The target was LL0120, a nucleoid-associated protein from Lactococcus lactis subsp. lactis. Its site was a largely helical surface rich in methionine, leucine and phenylalanine, bordered by polar side chains and by loops at both ends of the chain.

Target sequence: MMNMQSMMKQAQKLQKQMQVSQEEIANTTFVGKSAQDLVTVEFSGDRTLKSLDIKPDVIDPEDPETLQDMVTDAVNDALSQIEKVTEQKLGKFTKGLPF

Starting minibinder, 94 residues: SGYLEALEEAIEEAEEAIENEEDLSDAQILALVVQMVYIMMELAKEGIEFPISDEDLEDILEELIKRVKDEFMKRFLKALVKEGFEYVEEKRNQ

Here is the predicted structure of the unmutated complex.
């Protein structure tokens, strides 16, 4: 426990640094787009959808599947960006360990 | 080496905490997992065997990590443990 008290203080510092990183990600807006920018979404890094913009040219009642695919692509594009940034920040914590 | 005794103590503390569980904070789990991985890597550098099997040690670490509430920290600790065992395997093959 006494050796653990020093390690505990270092862990608390690291935990606070991780919380700062999570807040930075959560406060960042990530823009996802379909092909030809016909569908655009904005997500916050906490994975909240903030906006969805669909250009009228892609709205066709006789072909709903094209719109569905483009929305899916735009959403996955934004989520992929969030994941990449998250992994990048996690990697900095492992490299910053004292061993 | 002093690292072997330190790992034995950390394992015993982890096992006891797992049985009595409710008092571990995320910070306490972080400290314990980081300490265990650090000692594992130092033992591997010295060519000293762990006091329990790799599989049992990994099970203990996974059980601790499962109890972490913060998902970002949980992902970090899972990655750290994976890298730790990869390091150990690399050193044992040298």
């Amino acid at each position: 426990m006494m050796n653990m008290q020093s390690m505990m203080k270092q862990a608390q510092k690291l935990q606070k640094q991780m919380q700062v990183s999570q807040e930075e990600i959560a406060n960042t807006t990530f823009v996802g787009k379909s092909a030809q920018d016909l569908v655009t979404v904005e997500f916050s890094g906490d994975r909240t959808l903030k906006s969805l913009d669909i250009k009228p040219d892609v709205i066709d009642p006789e072909d709903p599947e094209t719109l569905q695919d483009m929305v899916t692509d735009a959403v996955n594009d934004a989520l992929s960006q969030i994941e990449k940034v998250t992994e990048q920040k996690l990697g900095k914590f492992t490299k910053g360990l004292p061993f | 080496s002093g690292y072997l005794e330190a790992l034995e103590e950390a394992i015993e503390e982890a096992e006891e905490a797992i049985e009595n569980e409710e008092d571990l904070s995320d910070a306490q789990i972080l400290a314990l997992v980081v300490q265990m991985v650090y000692i594992m890597m130092e033992l591997a550098k010295e060519g000293i065997e762990f006091p329990i099997s790799d599989e049992d040690l990994e099970d203990i670490l996974e059980e601790l990590i499962k109890r972490v509430k913060d998902e970002f920290m949980k992902r970090f600790l899972k990655a750290l443990v994976k890298e730790g065992f990869e390091y150990v395997e690399e050193k044992r093959n040298q």

The binder initially engaged the site mainly through helices 2 and 4. Helix 2 lay against target residues from Met7 to Gln15 and reached the terminal Phe99, while helix 4 covered a patch around target Met18, Leu90 and Phe93. All structures and binding effects described here were computed, and only experiments could confirm them. Each step was built on, and compared with, the best design up to that point, called the reference.

The first step, p.Tyr38Leu/p.Met73Gln, left the prediction about level and was not kept. On binder helix 4, glutamine preserved methionine's packing against target Gln15 and Met18 and added a hydrogen bond to Gln15. On helix 2, leucine gave up tyrosine's contact with target Phe99. The hydrogen bond from binder Asp70 to target Gln22 also disappeared, while helix 2 gained packing elsewhere, so gains and losses may have cancelled.

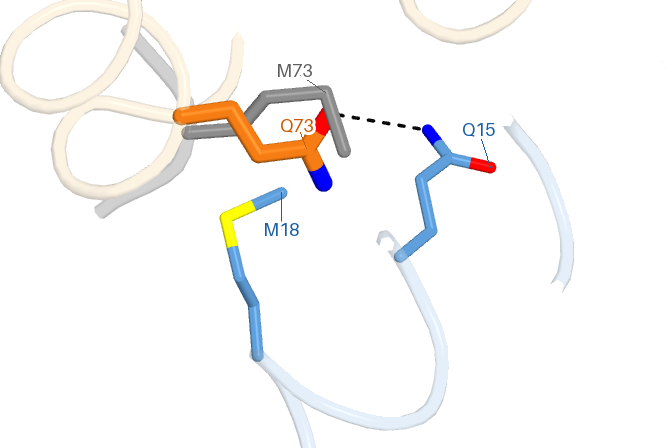
The p.Met73Gln substitution beside target Gln15 and Met18, with the old side chain gray, the new one orange and target residues blue. Dashes in these pictures mark polar contacts in a single prediction; a bond that most other predictions lack is treated as absent in the text.

With p.Met73Phe, the design ranked far worse. Methionine had rested on target Gln15 and Met18, but the variant could not be placed reliably on the target. Since glutamine had been tolerated, this position may suit a flexible, slender chain better than a rigid ring.

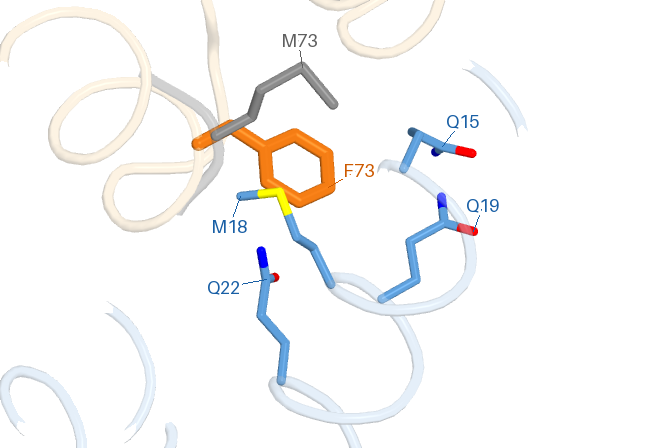
The p.Met73Phe substitution with target Gln15, Met18, Gln19 and Gln22.

The pair p.Val34Ile/p.Arg75Ala made little difference to predicted binding, and the reference stood. Valine on helix 2 had only grazed target Phe99, whereas the larger isoleucine reached Met7, Leu97 and Phe99. Alanine on helix 4 lost arginine's salt bridge to target Glu83 and most of its contact with Leu90. Extra hydrophobic packing possibly compensated for that loss.

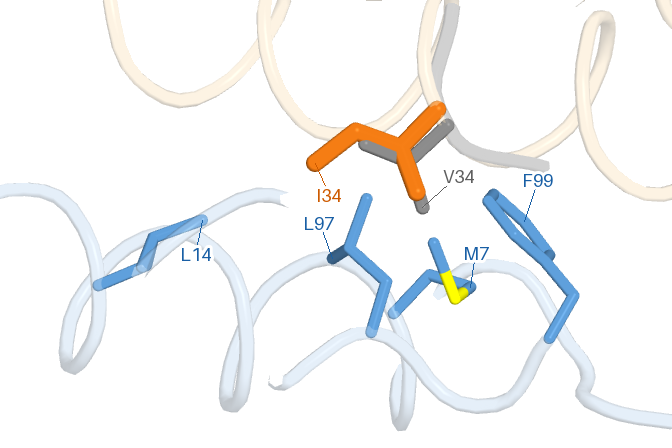
The p.Val34Ile substitution among target Met7, Leu14, Leu97 and Phe99.

Next, p.Ser25Phe/p.Phe72Thr came out behind in the prediction. Binder Ser25, in a loop, had scarcely met target Met8, while Phe72 on helix 4 had spanned target Met18, Gln22, Thr86, Leu90 and Phe93. The variant gave no dependable model of the complex. Removing the broad aromatic side chain was a plausible cause, though the two substitutions were not separated.

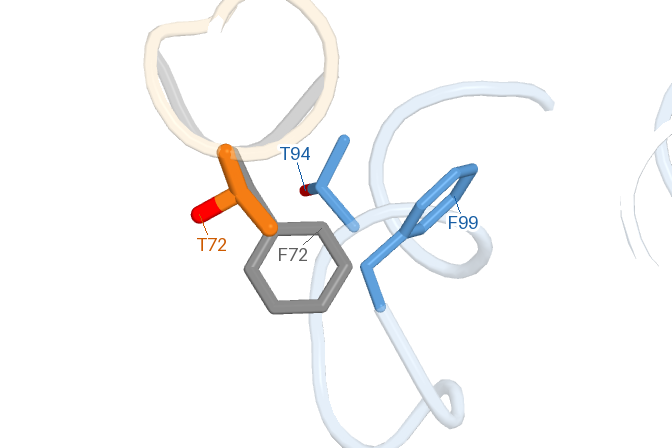
The p.Phe72Thr substitution near target Thr94 and Phe99, with the old binder overlaid on the new pose.

The combination p.Leu30Ala/p.Arg67Met was predicted to weaken binding greatly. Leu30 on binder helix 2 had nestled against target Ala11, Leu14 and Gln15, while Arg67 on helix 3 had made no consistent contact. This cast suspicion on the shortened leucine, but the new binding arrangement was too uncertain to interpret.

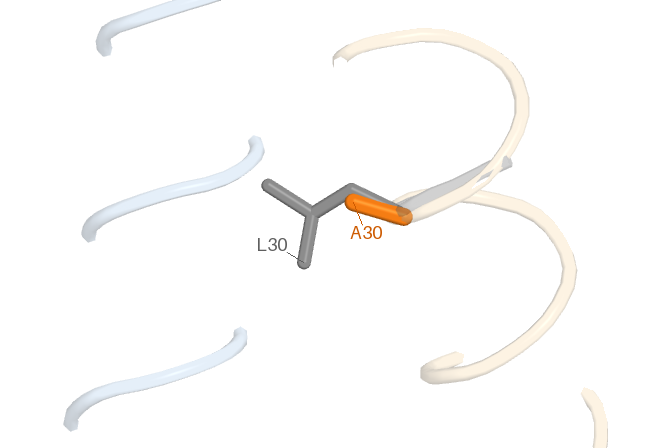
The p.Leu30Ala substitution, with the old binder overlaid on the new pose and no target residue near enough to draw.

With p.Gln35Phe/p.Met41Lys, the design came out far ahead in the prediction and became the reference. Both positions lay on helix 2. Glutamine had touched only target Met7, whereas phenylalanine covered Asn3, Met4 and Met7, and lysine retained methionine's contact with target Phe99. Nearby, binder Leu32 and Val34 gained packing on target Met4 and Met7, respectively, and binder Tyr38 formed a hydrogen bond to the backbone of target Met2. Aromatic rings pack well against methionine, which offered a likely explanation, although the gain belonged to the pair.

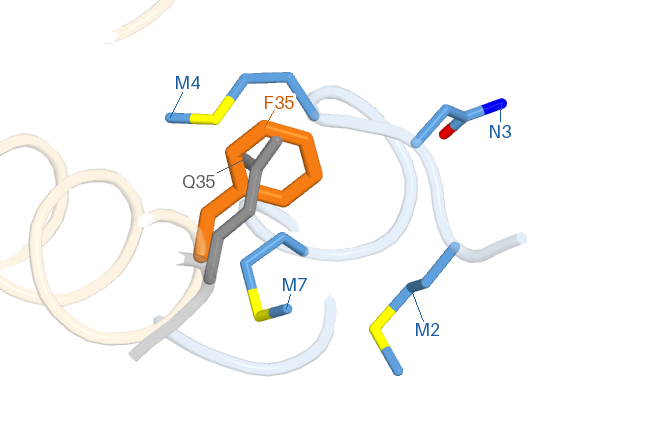
The p.Gln35Phe substitution with target Met2, Asn3, Met4 and Met7.

On its own, p.Phe72Met ranked about the same as this reference and was not adopted. Methionine held on to target Met18, Gln22 and Phe93 but relinquished Thr86, Lys89 and Leu90, while helix 2 picked up contacts with target Leu97 and Phe99. A sizeable nonpolar chain could apparently stand in for the ring.

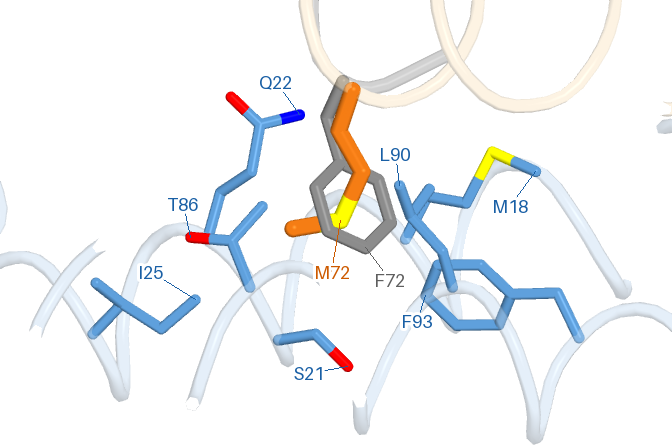
The p.Phe72Met substitution amid target Met18, Gln22, Thr86, Leu90 and Phe93.

The step p.Leu32Asn/p.Arg75Glu fell far behind in the prediction. Asparagine on helix 2 still met target Met4, but offered a polar amide in place of leucine's hydrocarbon. Binder Arg75 had formed salt bridges with target Glu83 and Glu87 and leaned on Leu90. Glutamate lost the bridges and most of that packing, and probably faced repulsion from those acids. The hydrogen bond from binder Tyr38 to the target backbone vanished too.

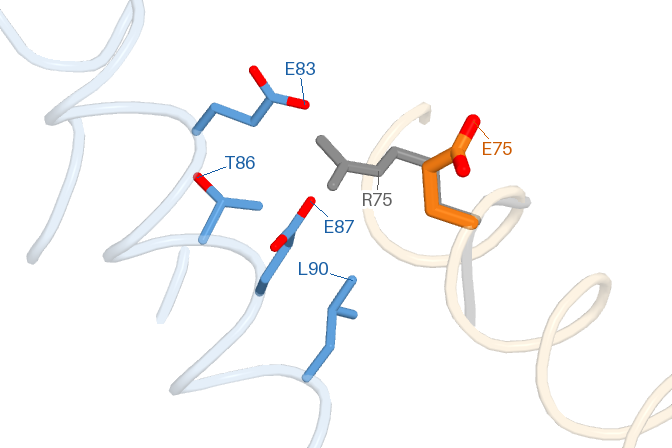
The p.Arg75Glu substitution facing target Glu83, Thr86, Glu87 and Leu90.

Combining p.Phe72Met/p.Arg75Glu made the design rank worse. Methionine again covered less of the target than phenylalanine, and glutamate again lacked the salt bridges. Because p.Phe72Met alone had been neutral, the charge reversal was the likely liability, even though it removed a positive charge from the vicinity of target Arg47.

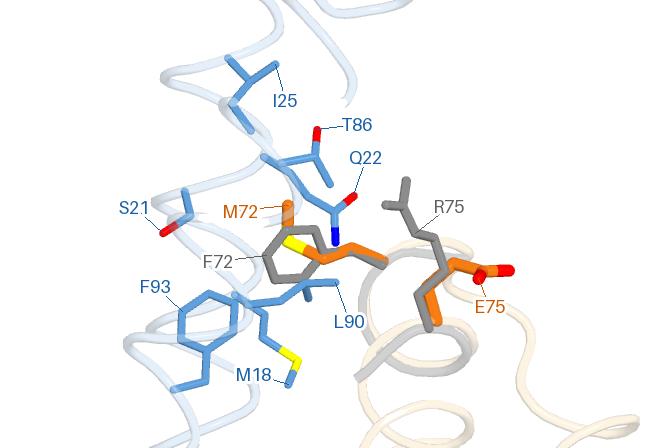
The p.Phe72Met/p.Arg75Glu substitutions with target Met18, Gln22, Thr86, Leu90 and Phe93.

For p.Gln28Met/p.Arg75Val, the prediction was much weaker binding. Methionine on helix 2 touched target Met8, as glutamine had. Valine maintained contact with target Leu90 but could not pair with Glu83 or Glu87. Lost charge pairing may have contributed, yet alanine at binder position 75 had been tolerated in another setting, so the contacts did not fully explain the size of the drop.

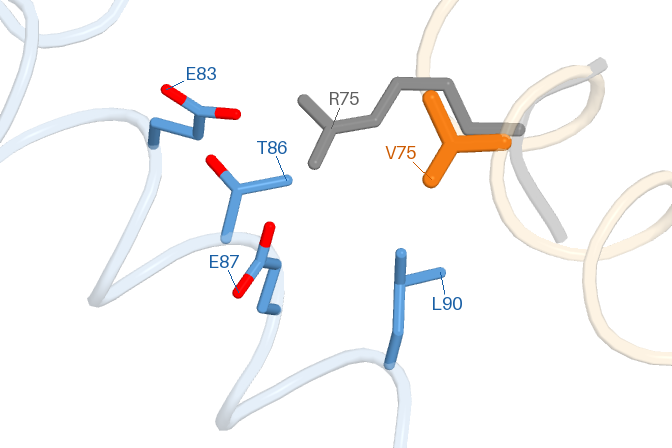
The p.Arg75Val substitution beside target Glu83, Thr86, Glu87 and Leu90.

The single substitution p.Val37Tyr was predicted to strengthen binding and was carried forward. Valine on helix 2 had hardly reached target Phe99, whereas tyrosine lay against both Leu97 and Phe99. The longer aromatic side chain seemed to bridge the gap to the target's hydrophobic tail, outweighing the lost contact between binder Lys41 and target Phe99. Binder Arg75 also no longer sat close to target Arg47.

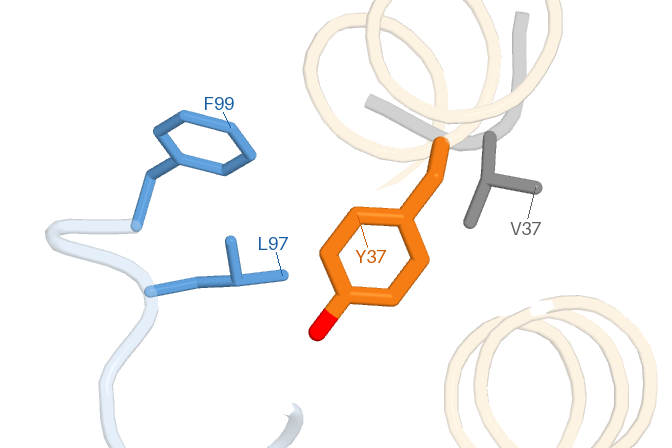
The p.Val37Tyr substitution next to target Leu97 and Phe99.

Introduced alone, p.Leu30Ala ranked worse than the updated reference. Leucine's packing against target Ala11, Leu14 and Gln15 dwindled to a glancing contact with Ala11, and binder Arg75 lost its salt bridge to target Glu87. This step isolated the value of the leucine: a methyl group was probably too short to fill the space against the target helix.

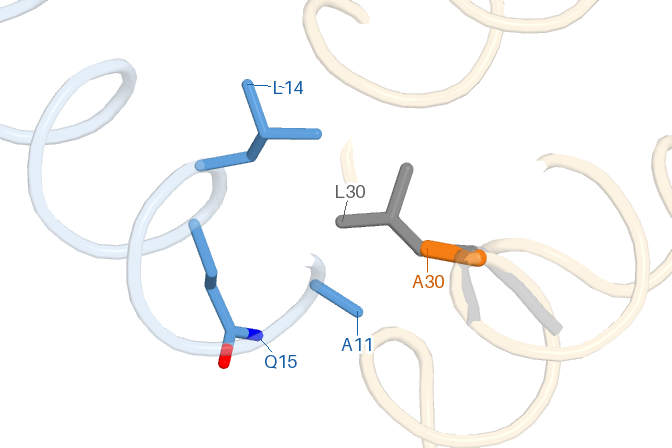
The p.Leu30Ala substitution opposite target Ala11, Leu14 and Gln15.

The p.Phe72Tyr variant came out behind in the prediction. Tyrosine kept the ring's contacts, added target Ser21 and Ile25, and formed a hydrogen bond to Ser21. However, binder Asp70 lost its hydrogen bond to target Gln22, and binder Arg75 lost its bridge to target Glu87 and again lay near target Arg47. Accommodating the hydroxyl may have disturbed neighbouring polar interactions worth more than the new contacts.

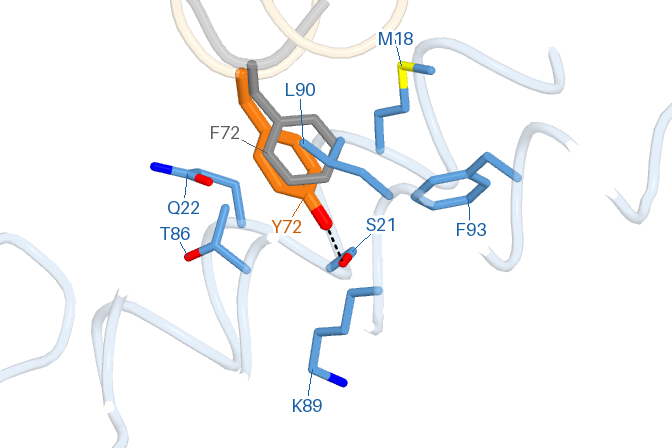
The p.Phe72Tyr substitution among target Met18, Ser21, Gln22, Leu90 and Phe93.

With p.Ala27Val/p.Gln28Glu, the design ranked slightly better and became the reference. Alanine on helix 2 had only brushed the target, while valine settled against target Ala11, Gln12 and Gln15. Glutamate packed against target Met8, which glutamine scarcely touched in the preceding reference, and formed no salt bridge. A closer fit could account for the small gain, which could not be assigned to either substitution.

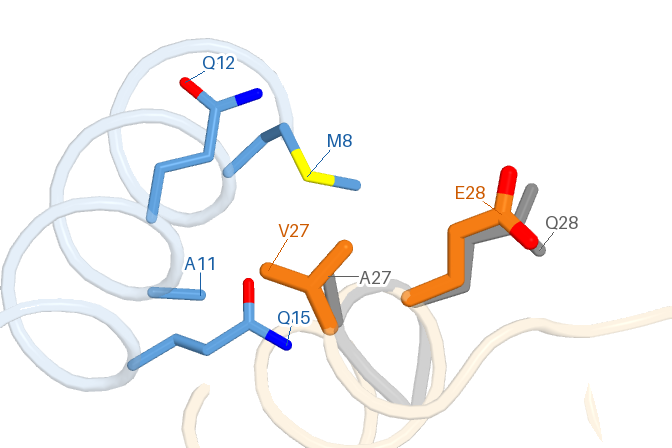
The p.Ala27Val/p.Gln28Glu substitutions along target Met8, Ala11, Gln12 and Gln15.

The pair p.Tyr38Val/p.Phe72Thr ranked far worse. Valine still touched target Met2 and Phe99 but lost tyrosine's contact with Met7 and its hydrogen bond to the Met2 backbone. Threonine retained only target Gln22 and Leu90 from phenylalanine's broad footprint. Short, branched side chains presumably left both regions underfilled, though their shares of the loss were unresolved.

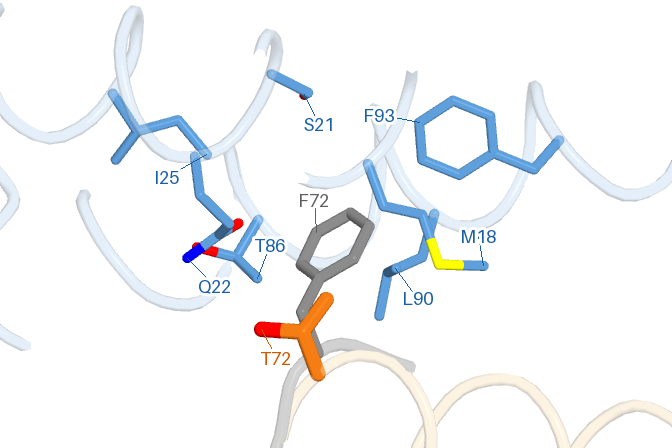
The p.Phe72Thr substitution with target Met18, Gln22, Thr86, Leu90 and Phe93.

After p.Leu30Met/p.Arg75Asn, predicted binding was essentially unchanged, and the reference was retained. Methionine preserved leucine's contacts and extended to target Met18. Asparagine gave up the salt bridge to target Glu83 and most contact with Leu90, while binder Phe76 gained packing on target Leu90 and Leu97. As with the earlier alanine at position 75, added nonpolar contact may have offset the missing arginine.

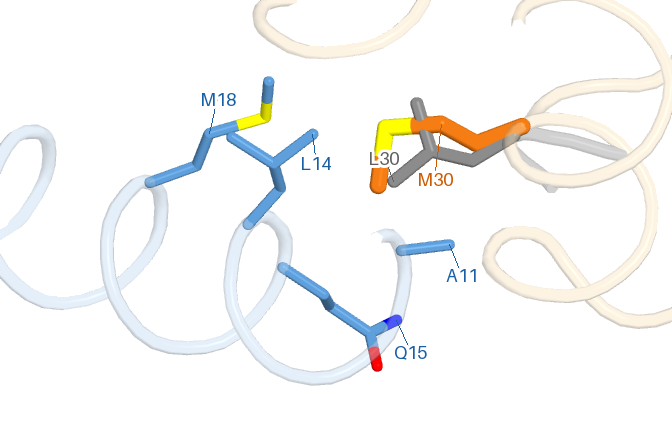
The p.Leu30Met substitution beside target Ala11, Leu14, Gln15 and Met18.

The best design overall carried p.Ala27Val/p.Gln28Glu/p.Gln35Phe/p.Val37Tyr/p.Met41Lys. It ranked far better than the start, and its interface was modelled with confidence.

Final sequence: SGYLEALEEAIEEAEEAIENEEDLSDVEILALVVFMYYIMKELAKEGIEFPISDEDLEDILEELIKRVKDEFMKRFLKALVKEGFEYVEEKRNQ

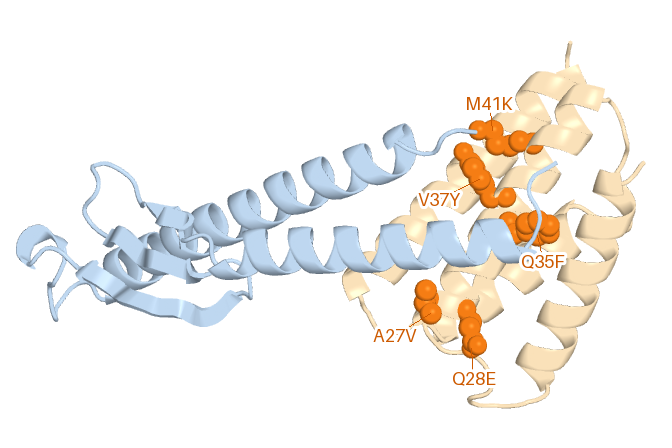
The whole final complex, with the target pale blue, the binder pale orange and side chains that differ from the start shown as orange spheres.

Against this target, the predictions favored broad hydrophobic coverage with polar contacts at the edges. On binder helix 2, that meant aromatic side chains toward the target's chain ends: Phe35, introduced together with Lys41, against target Met4 and Met7, Tyr37 against target Leu97 and Phe99, and Tyr38 reaching both ends. Binder position 30 called for a substantial nonpolar chain, leucine or possibly methionine, and Val27 with Glu28 added a little.

On binder helix 4, the predictions favored phenylalanine or methionine at 72, a flexible chain at 73 and arginine at 75 opposite target Glu83, although the arginine was dispensable in variants that gained packing through position 30 or 34. Binder Asp70, Phe76 and Leu80 also contacted the target but were never varied. The choices to avoid were alanine at 30, tyrosine and probably threonine at 72, phenylalanine at 73, and a negative charge at 75.